Biochemist: A tryptophan sits among leucines and phenylalanines in a helical patch of our target, a bacterial PIN domain-containing protein. The binder facing it is a nanobody, and both chains are numbered sequentially.

Target: MKSKSQRIILDTNLWISFLISKNYAQLDEIIFERKCTLIFSEELLNEFLEVIKRPKLRRFFSQEDTENLIETIEEYAEFIDVSSNVEICRDEKDNFLLSLSKDSNADFLLTGDQDLLVLEKFEKTNILKISQFLATQ

Starting nanobody: QVQLVESGGGLVQPRGSLRLSCAASGFTGSIAYMSWYRQAPGKEREMVSTIRGLFIIKNYSDSVKGRFTISRDNAKNTVYLHMNSLKPEDTAVYYCNADTSTGNPWGQGTQVTVSS

Folding the sequences together gives this model.
């Protein structure tokens, strides 16, 4: 075992903001060099795929581009079966991200959601903004 | 050093086609956010098309959508802009730009002139 890859979860909104803008160029490099492992579950990927089908976002995600995106995600991601049922936030989507964090032993949950950020840490997982994460890299 | 070099510009008739190239050196273009911009005389530089490197997400300005296609050849570390159905208002200097972890280089530009 040779990799010391950091295990990171991005929430769906952050994925979209990253993909469609020039922001966070350092993250492409970190993923490409295998310094980070993306953490997904089937549920998180399905949420992402549903969101990019919305009319405002279709201009960025043709069917061919979406298929290529999924292939790239599968190359750089580890998919986790989530069995935990965390219930500490009001929003079920936030609780799911915490359950995924727990079941995946994620090092970081990257988000702009204040309800998650206020926790600062959940079990093993540090919860912070992507800009804060990248500043430490 | 990090460099972008554009090529492929020229004089073309309306409804014609051109392919612009942006060759990258000193960084891996396949993981960069690469953009084409253009600037016509007396106008501000404007975005034409973009491609997110690692995940290959493409975007186009409304004025070129359906006529221009951005693509990338990772083996040559080169991004292309395939321009079809060209119009006189596409006349401009076309610039390539990258956003990378180490910098945001610009190329020197290539002139495209569409005239009858």
């Amino acid at each position: 075992m040779k990799s010391k890859s950091q295990r990171i979860i991005l929430d769906t909104n952050l994925w979209i903001s990253f993909l469609i803008s020039k922001n966070y160029a350092q993250l492409d490099e970190i993923i490409f060099e295998r310094k980070c492992t993306l953490i997904f579950s089937e549920e998180l990927l399905n949420e992402f795929l549903e969101v990019i089908k919305r009319p405002k976002l279709r201009r960025f995600f043709s069917q061919e581009d979406t298929e290529n995106l999924i292939e790239t995600i599968e190359e750089y991601a580890e998919f986790i079966d989530v069995s935990s049922n965390v219930e500490i936030c009001r929003d079920e989507k936030d609780n799911f991200l915490l359950s995924l964090s727990k079941d995946s032993n994620a090092d970081f949950l990257l988000t702009g959601d204040q309800d998650l950020l206020v926790l600062e840490k959940f079990e093993k997982t540090n919860i912070l903004k992507i800009s804060q994460f990248l500043a430490t890299q | 050093q990090v460099q972008l070099v554009e090529s492929g510009g020229g004089l073309v008739q309306p409804r014609g086609s051109l392919r612009l190239s942006c060759a990258a050196s000193g960084f891996t273009g396949s993981i960069a956010y690469m953009s084409w911009y253009r600037q016509a005389p007396g106008k501000e530089r404007e975005m034409v098309s973009t491609i997110r490197g690692l995940f290959i997400i493409k975007n186009y300005s409304d004025s070129v959508k359906g006529r221009f296609t951005i693509s990338r050849d990772n083996a040559k570390n080169t991004v292309y802009l395939h321009m079809n159905s060209l119009k006189p208002e596409d006349t401009a200097v076309y610039y390539c730009n990258a956003d990378t972890s180490t910098g945001n280089p610009w190329g020197q530009g290539t002139q495209v002139t569409v005239s009858s």

Structural biologist: That is the target's Trp15, in an oily site bordered by acidic residues. Every structure and outcome here is computed, and none comes from an assay.

Biochemist: What does the candidate F55M+S101L do?

Structural biologist: The modelled interaction gets much weaker. The binder's Phe55, in CDR2, nestles against target Trp15, Phe18, Leu19, Ile31, Leu69 and Thr72, while its CDR3 Ser101 hydrogen-bonds to target Glu29. Methionine lacks the ring and leucine the hydroxyl. Either loss could matter, and no reliable pose remains to distinguish them.

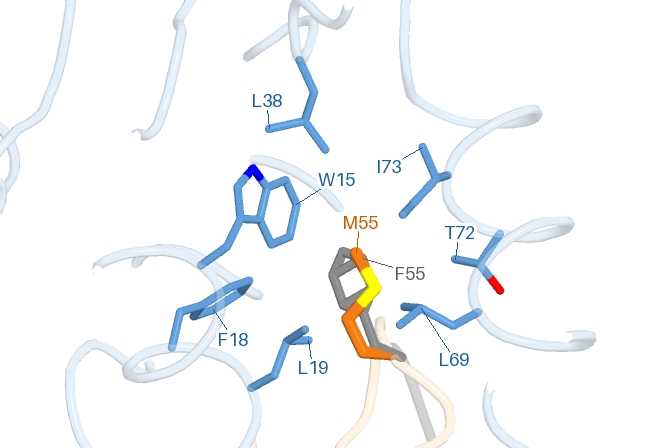
F55M beside target Trp15, Phe18 and Leu19, with the old side chain gray, the new one orange and target residues blue. These views use one predicted model apiece and draw its polar contacts as dashes; the description keeps to bonds found in a majority of the models.

Biochemist: And Y33G, in CDR1?

Structural biologist: It is a far poorer predicted binder. The binder's Tyr33 rests on the target's Ser21 and Lys22 loop. Glycine removes that cover and loosens the backbone, which may be why no convincing placement emerges.

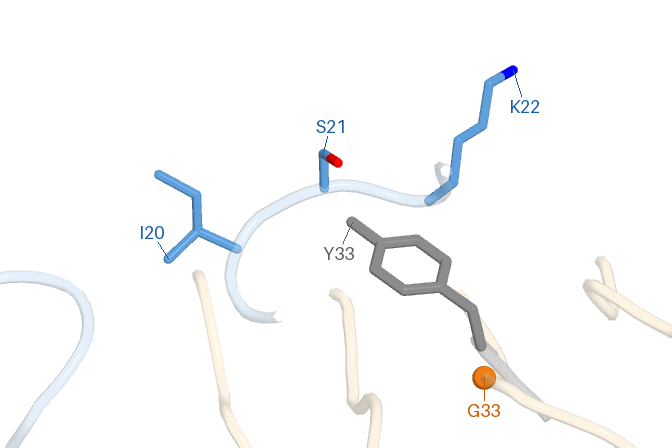
Y33G laid onto the earlier pose, near target Ile20, Ser21 and Lys22.

Biochemist: What about L54F+D99P?

Structural biologist: It underperforms badly in silico. The binder's Leu54 fits against target Asp28, Ile31, Phe32 and Tyr76, and its Asp99 touches target Lys22. A ring might crowd the first spot, or proline might distort CDR3, but the pose is too uncertain to tell.

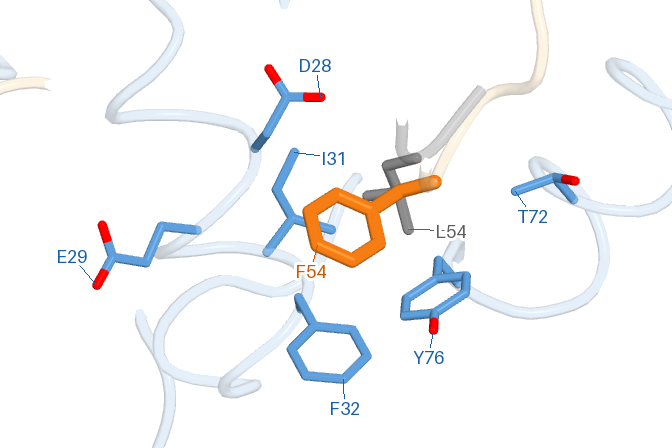
L54F among target Asp28, Ile31, Phe32 and Tyr76.

Biochemist: How does Y33D+F55A fare?

Structural biologist: It is much less likely to bind, by the model, and has no dependable pose. Both binder rings go, one from the Lys22 loop and one from the Trp15 patch. Aspartate could in principle pair with the lysine, but this combination probably surrenders too much packing.

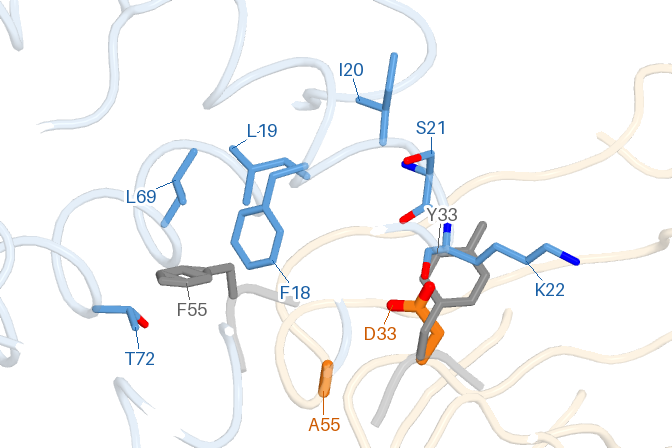
Y33D+F55A laid onto the earlier pose, near target Phe18, Leu19 and Lys22.

Biochemist: Suppose we add rings with I31F+I57Y?

Structural biologist: The modelled interaction weakens sharply, leaving the placement unresolved. The binder's Ile31 lies on target Glu29 and Phe32, and its Ile57 on target Leu19, Phe60 and Phe61. Aromatic neighbors can welcome rings, but one or both may be too bulky here.

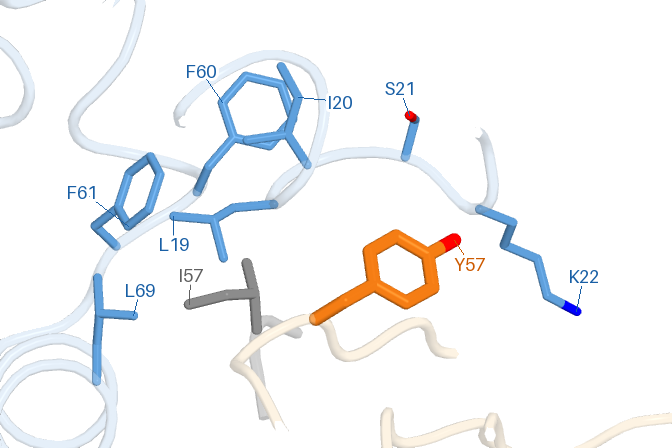
I57Y near target Leu19, Phe60 and Phe61.

Biochemist: And I31Y+K58G?

Structural biologist: This is a much poorer predicted binder, again without a trustworthy pose. The binder's Lys58 only grazes target Arg59, Phe60 and Asp65, though glycine could slacken CDR2. A ring at binder position 31 is also suspect, but neither mutation is isolated.

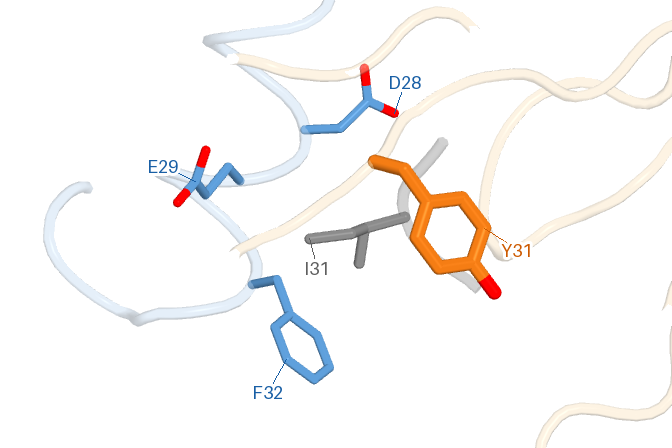
I31Y laid onto the earlier pose, beside target Asp28, Glu29 and Phe32.

Biochemist: What happens with G29S?

Structural biologist: It outperforms the starting nanobody in silico and becomes the working design. Neither glycine nor serine at this CDR1 position touches the target consistently, so contacts don't explain it. Serine may restrain the loop.

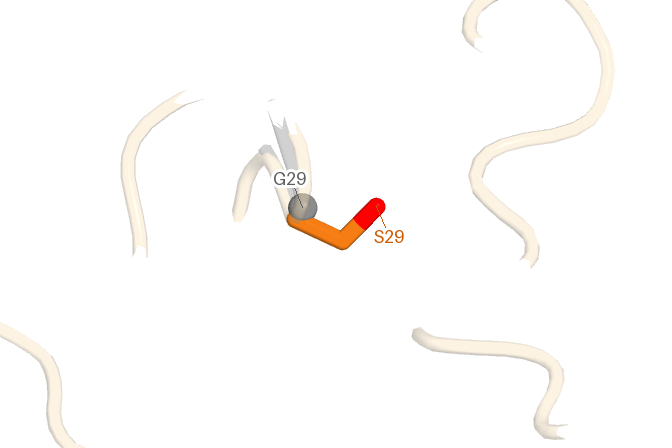
G29S, with no target residue close enough to draw.

Biochemist: On that background, Y33W+D99I?

Structural biologist: The modelled interaction gets stronger, and both mutations join the working design. The binder's Trp33 meets target Ile20 and Lys22, where tyrosine met Ser21 and Lys22. Its Ile99 keeps the Lys22 contact. A broader ring and an oily neighbor plausibly suit the lysine's hydrocarbon stem, though the credit can't be divided.

CDR1 also changes its grip. Binder Ser29 now touches target Glu29 and hydrogen-bonds to Glu33, and binder Ser30 reaches target Phe32. Meanwhile binder Ile31 leaves Glu29 and Phe32, and binder Arg52 loses a hydrogen bond to the target's Ser21 backbone.

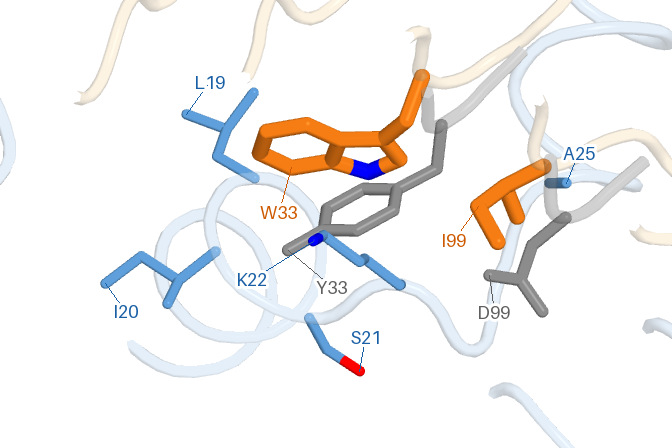
Y33W+D99I near target Ile20, Ser21 and Lys22.

Biochemist: What of S29K+R52W?

Structural biologist: By the model, it is far less likely to bind, and no firm pose appears. The binder's Arg52, in CDR2, hydrogen-bonds to the backbone of target Phe18 and Leu19 and forms a salt bridge with Asp28. Tryptophan cannot reproduce that network. Lysine might suit the nearby acids, but it replaces the serine bonded to target Glu33, so either mutation could contribute.

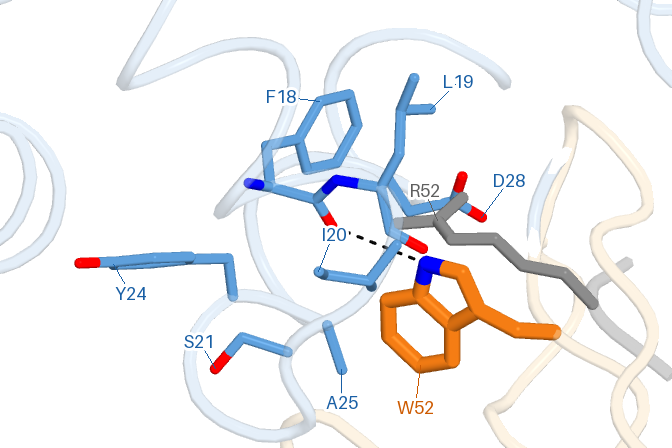
R52W beside target Phe18, Leu19 and Asp28.

Biochemist: And T28V+M34I, in CDR1?

Structural biologist: The modelled interaction is essentially unchanged, so the working design stays. Neither position holds a steady target contact, before or after. Binder Ser29 trades target Glu29 for Phe32, binder Ser30 leaves Phe32, and binder Leu54 leaves target Asp28, with no evident net effect.

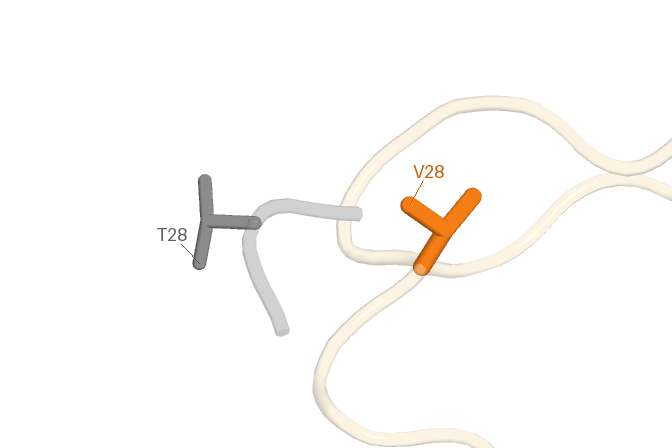
T28V, with the old binder laid onto the new pose and no target residue close enough to draw.

Biochemist: How about T28V+G53I?

Structural biologist: This is a better predicted binder, and it becomes the working design. Neither position gains a lasting target contact. Ser29 and Ser30 rearrange as in the previous candidate, and the binder's Ile56 now rests on target Asn68. Isoleucine at 53 may stiffen CDR2, but that is an inference, since G53I never appears alone.

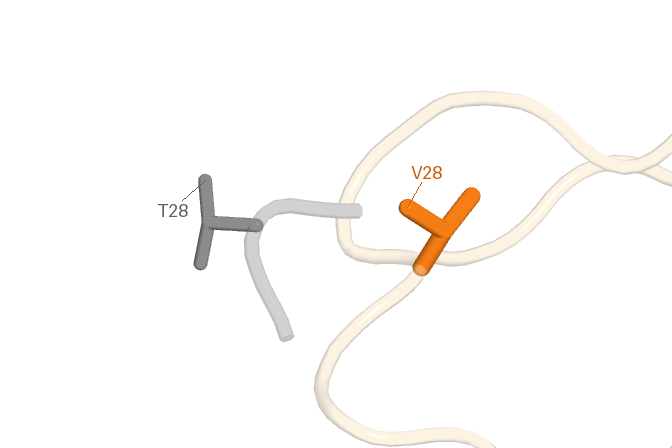
T28V, with the old binder laid onto the new pose and no target residue within drawing range.

Biochemist: What does M34I+T102V give?

Structural biologist: It performs about the same in silico and is not kept. Old and new side chains alike, in CDR1 and CDR3, lack stable contact with the target, which fits the indifference.

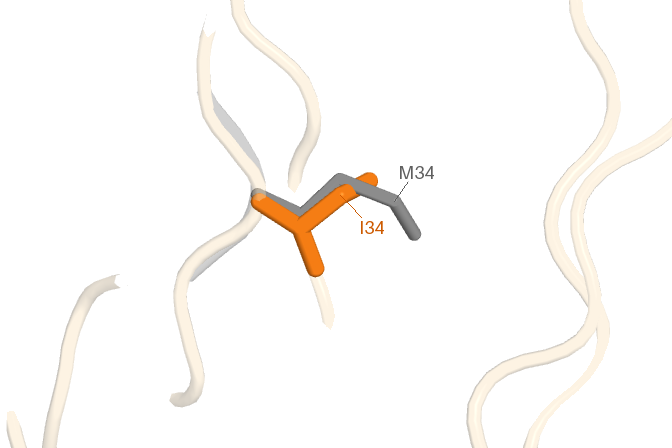
M34I, with no target residue near enough to show.

Biochemist: And K58I+T102R?

Structural biologist: It is about as likely to bind, by the model, so the working design stands. By now the binder's Lys58 has a salt bridge to target Glu64 and a backbone hydrogen bond to Asp65. Isoleucine keeps only the backbone bond, while binder Arg102 gains a salt bridge to target Glu29. The changes may cancel, or both exposed bridges may be worth little.

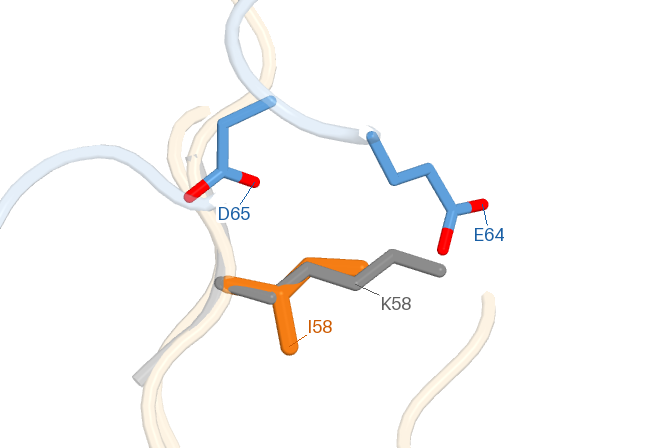
K58I beside target Glu64 and Asp65.

Biochemist: What follows from R52S+I56S?

Structural biologist: The modelled interaction becomes far weaker, with no credible pose. Serine is too short to span the target's Phe18 and Leu19 backbone and Asp28 as Arg52 does, and the second serine removes the isoleucine lying on target Asn68. Both replacements of Arg52 accompany steep declines, although each comes with another mutation.

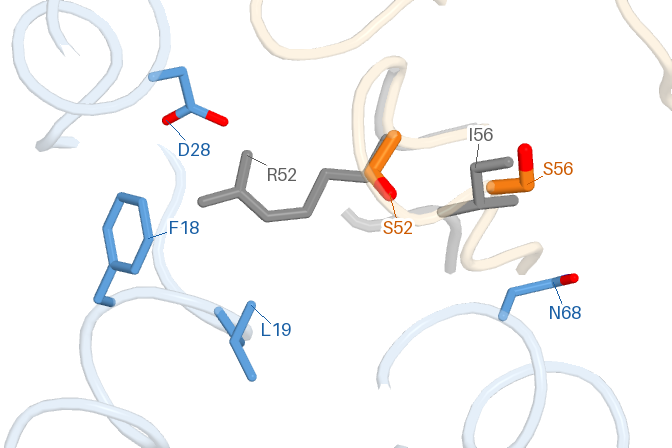
R52S+I56S laid onto the earlier pose, near target Phe18, Leu19, Asp28 and Asn68.

Biochemist: And I57R+K58H?

Structural biologist: It underperforms heavily in silico, and its placement is uncertain. The binder's Ile57 sits against target Leu19, Phe61 and Asp65, so arginine brings charge into a largely oily spot. Histidine probably forfeits the Glu64 bridge. Since the K58I candidate tolerates that loss, I suspect position 57 more, without proof.

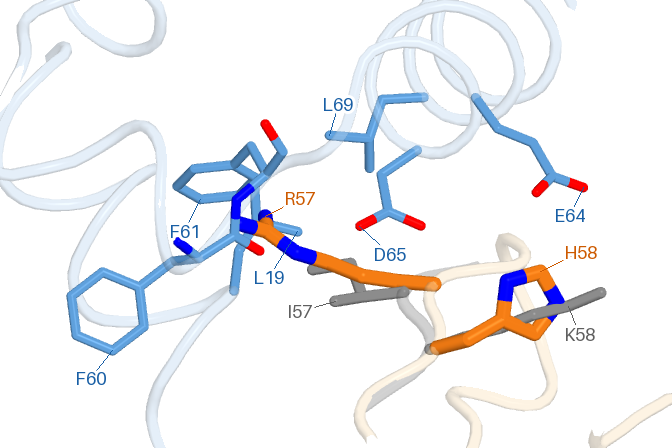
I57R+K58H laid onto the earlier pose, near target Leu19, Phe61, Glu64 and Asp65.

Biochemist: Which design comes out best overall?

Structural biologist: The one carrying T28V+G29S+Y33W+G53I+D99I. It is a far better predicted binder than the start, with a confidently modelled interface.

Final nanobody: QVQLVESGGGLVQPRGSLRLSCAASGFVSSIAWMSWYRQAPGKEREMVSTIRILFIIKNYSDSVKGRFTISRDNAKNTVYLHMNSLKPEDTAVYYCNAITSTGNPWGQGTQVTVSS

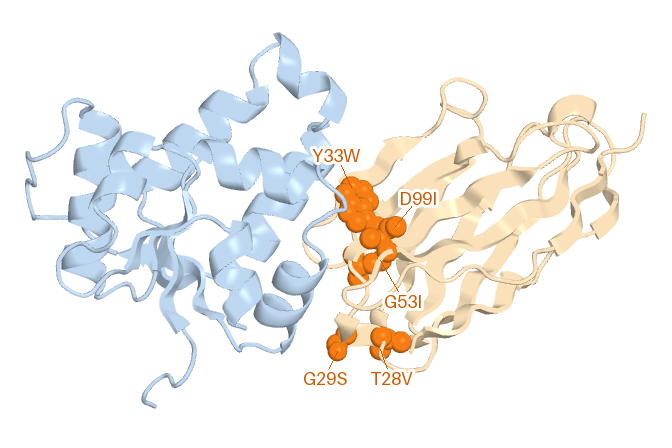
The final complex, target pale blue and binder pale orange, with side chains that differ from the start as orange spheres.

Biochemist: So what does this target want from a binder?

Structural biologist: The predictions favor a hydrophobic CDR2, with Phe55 in the target's Trp15 patch, Leu54 against its Ile31, Phe32 and Tyr76, and Ile57 against its Leu19 and Phe61. Binder Arg52 supplies the long, charged link to the target's backbone and Asp28. They also favor binder Trp33 with Ile99 over target Lys22, and serines at binder 29 and 101 hydrogen-bonding to target Glu33 and Glu29. Val28 with Ile53 seems to help indirectly, while binder positions 34 and 102 look tolerant.

They argue against stripping the ring from binder position 33. More tentatively, because those mutations come in pairs, they disfavor replacing Arg52 or Phe55, putting rings at 31, 54 or 57, and placing a charge at 57.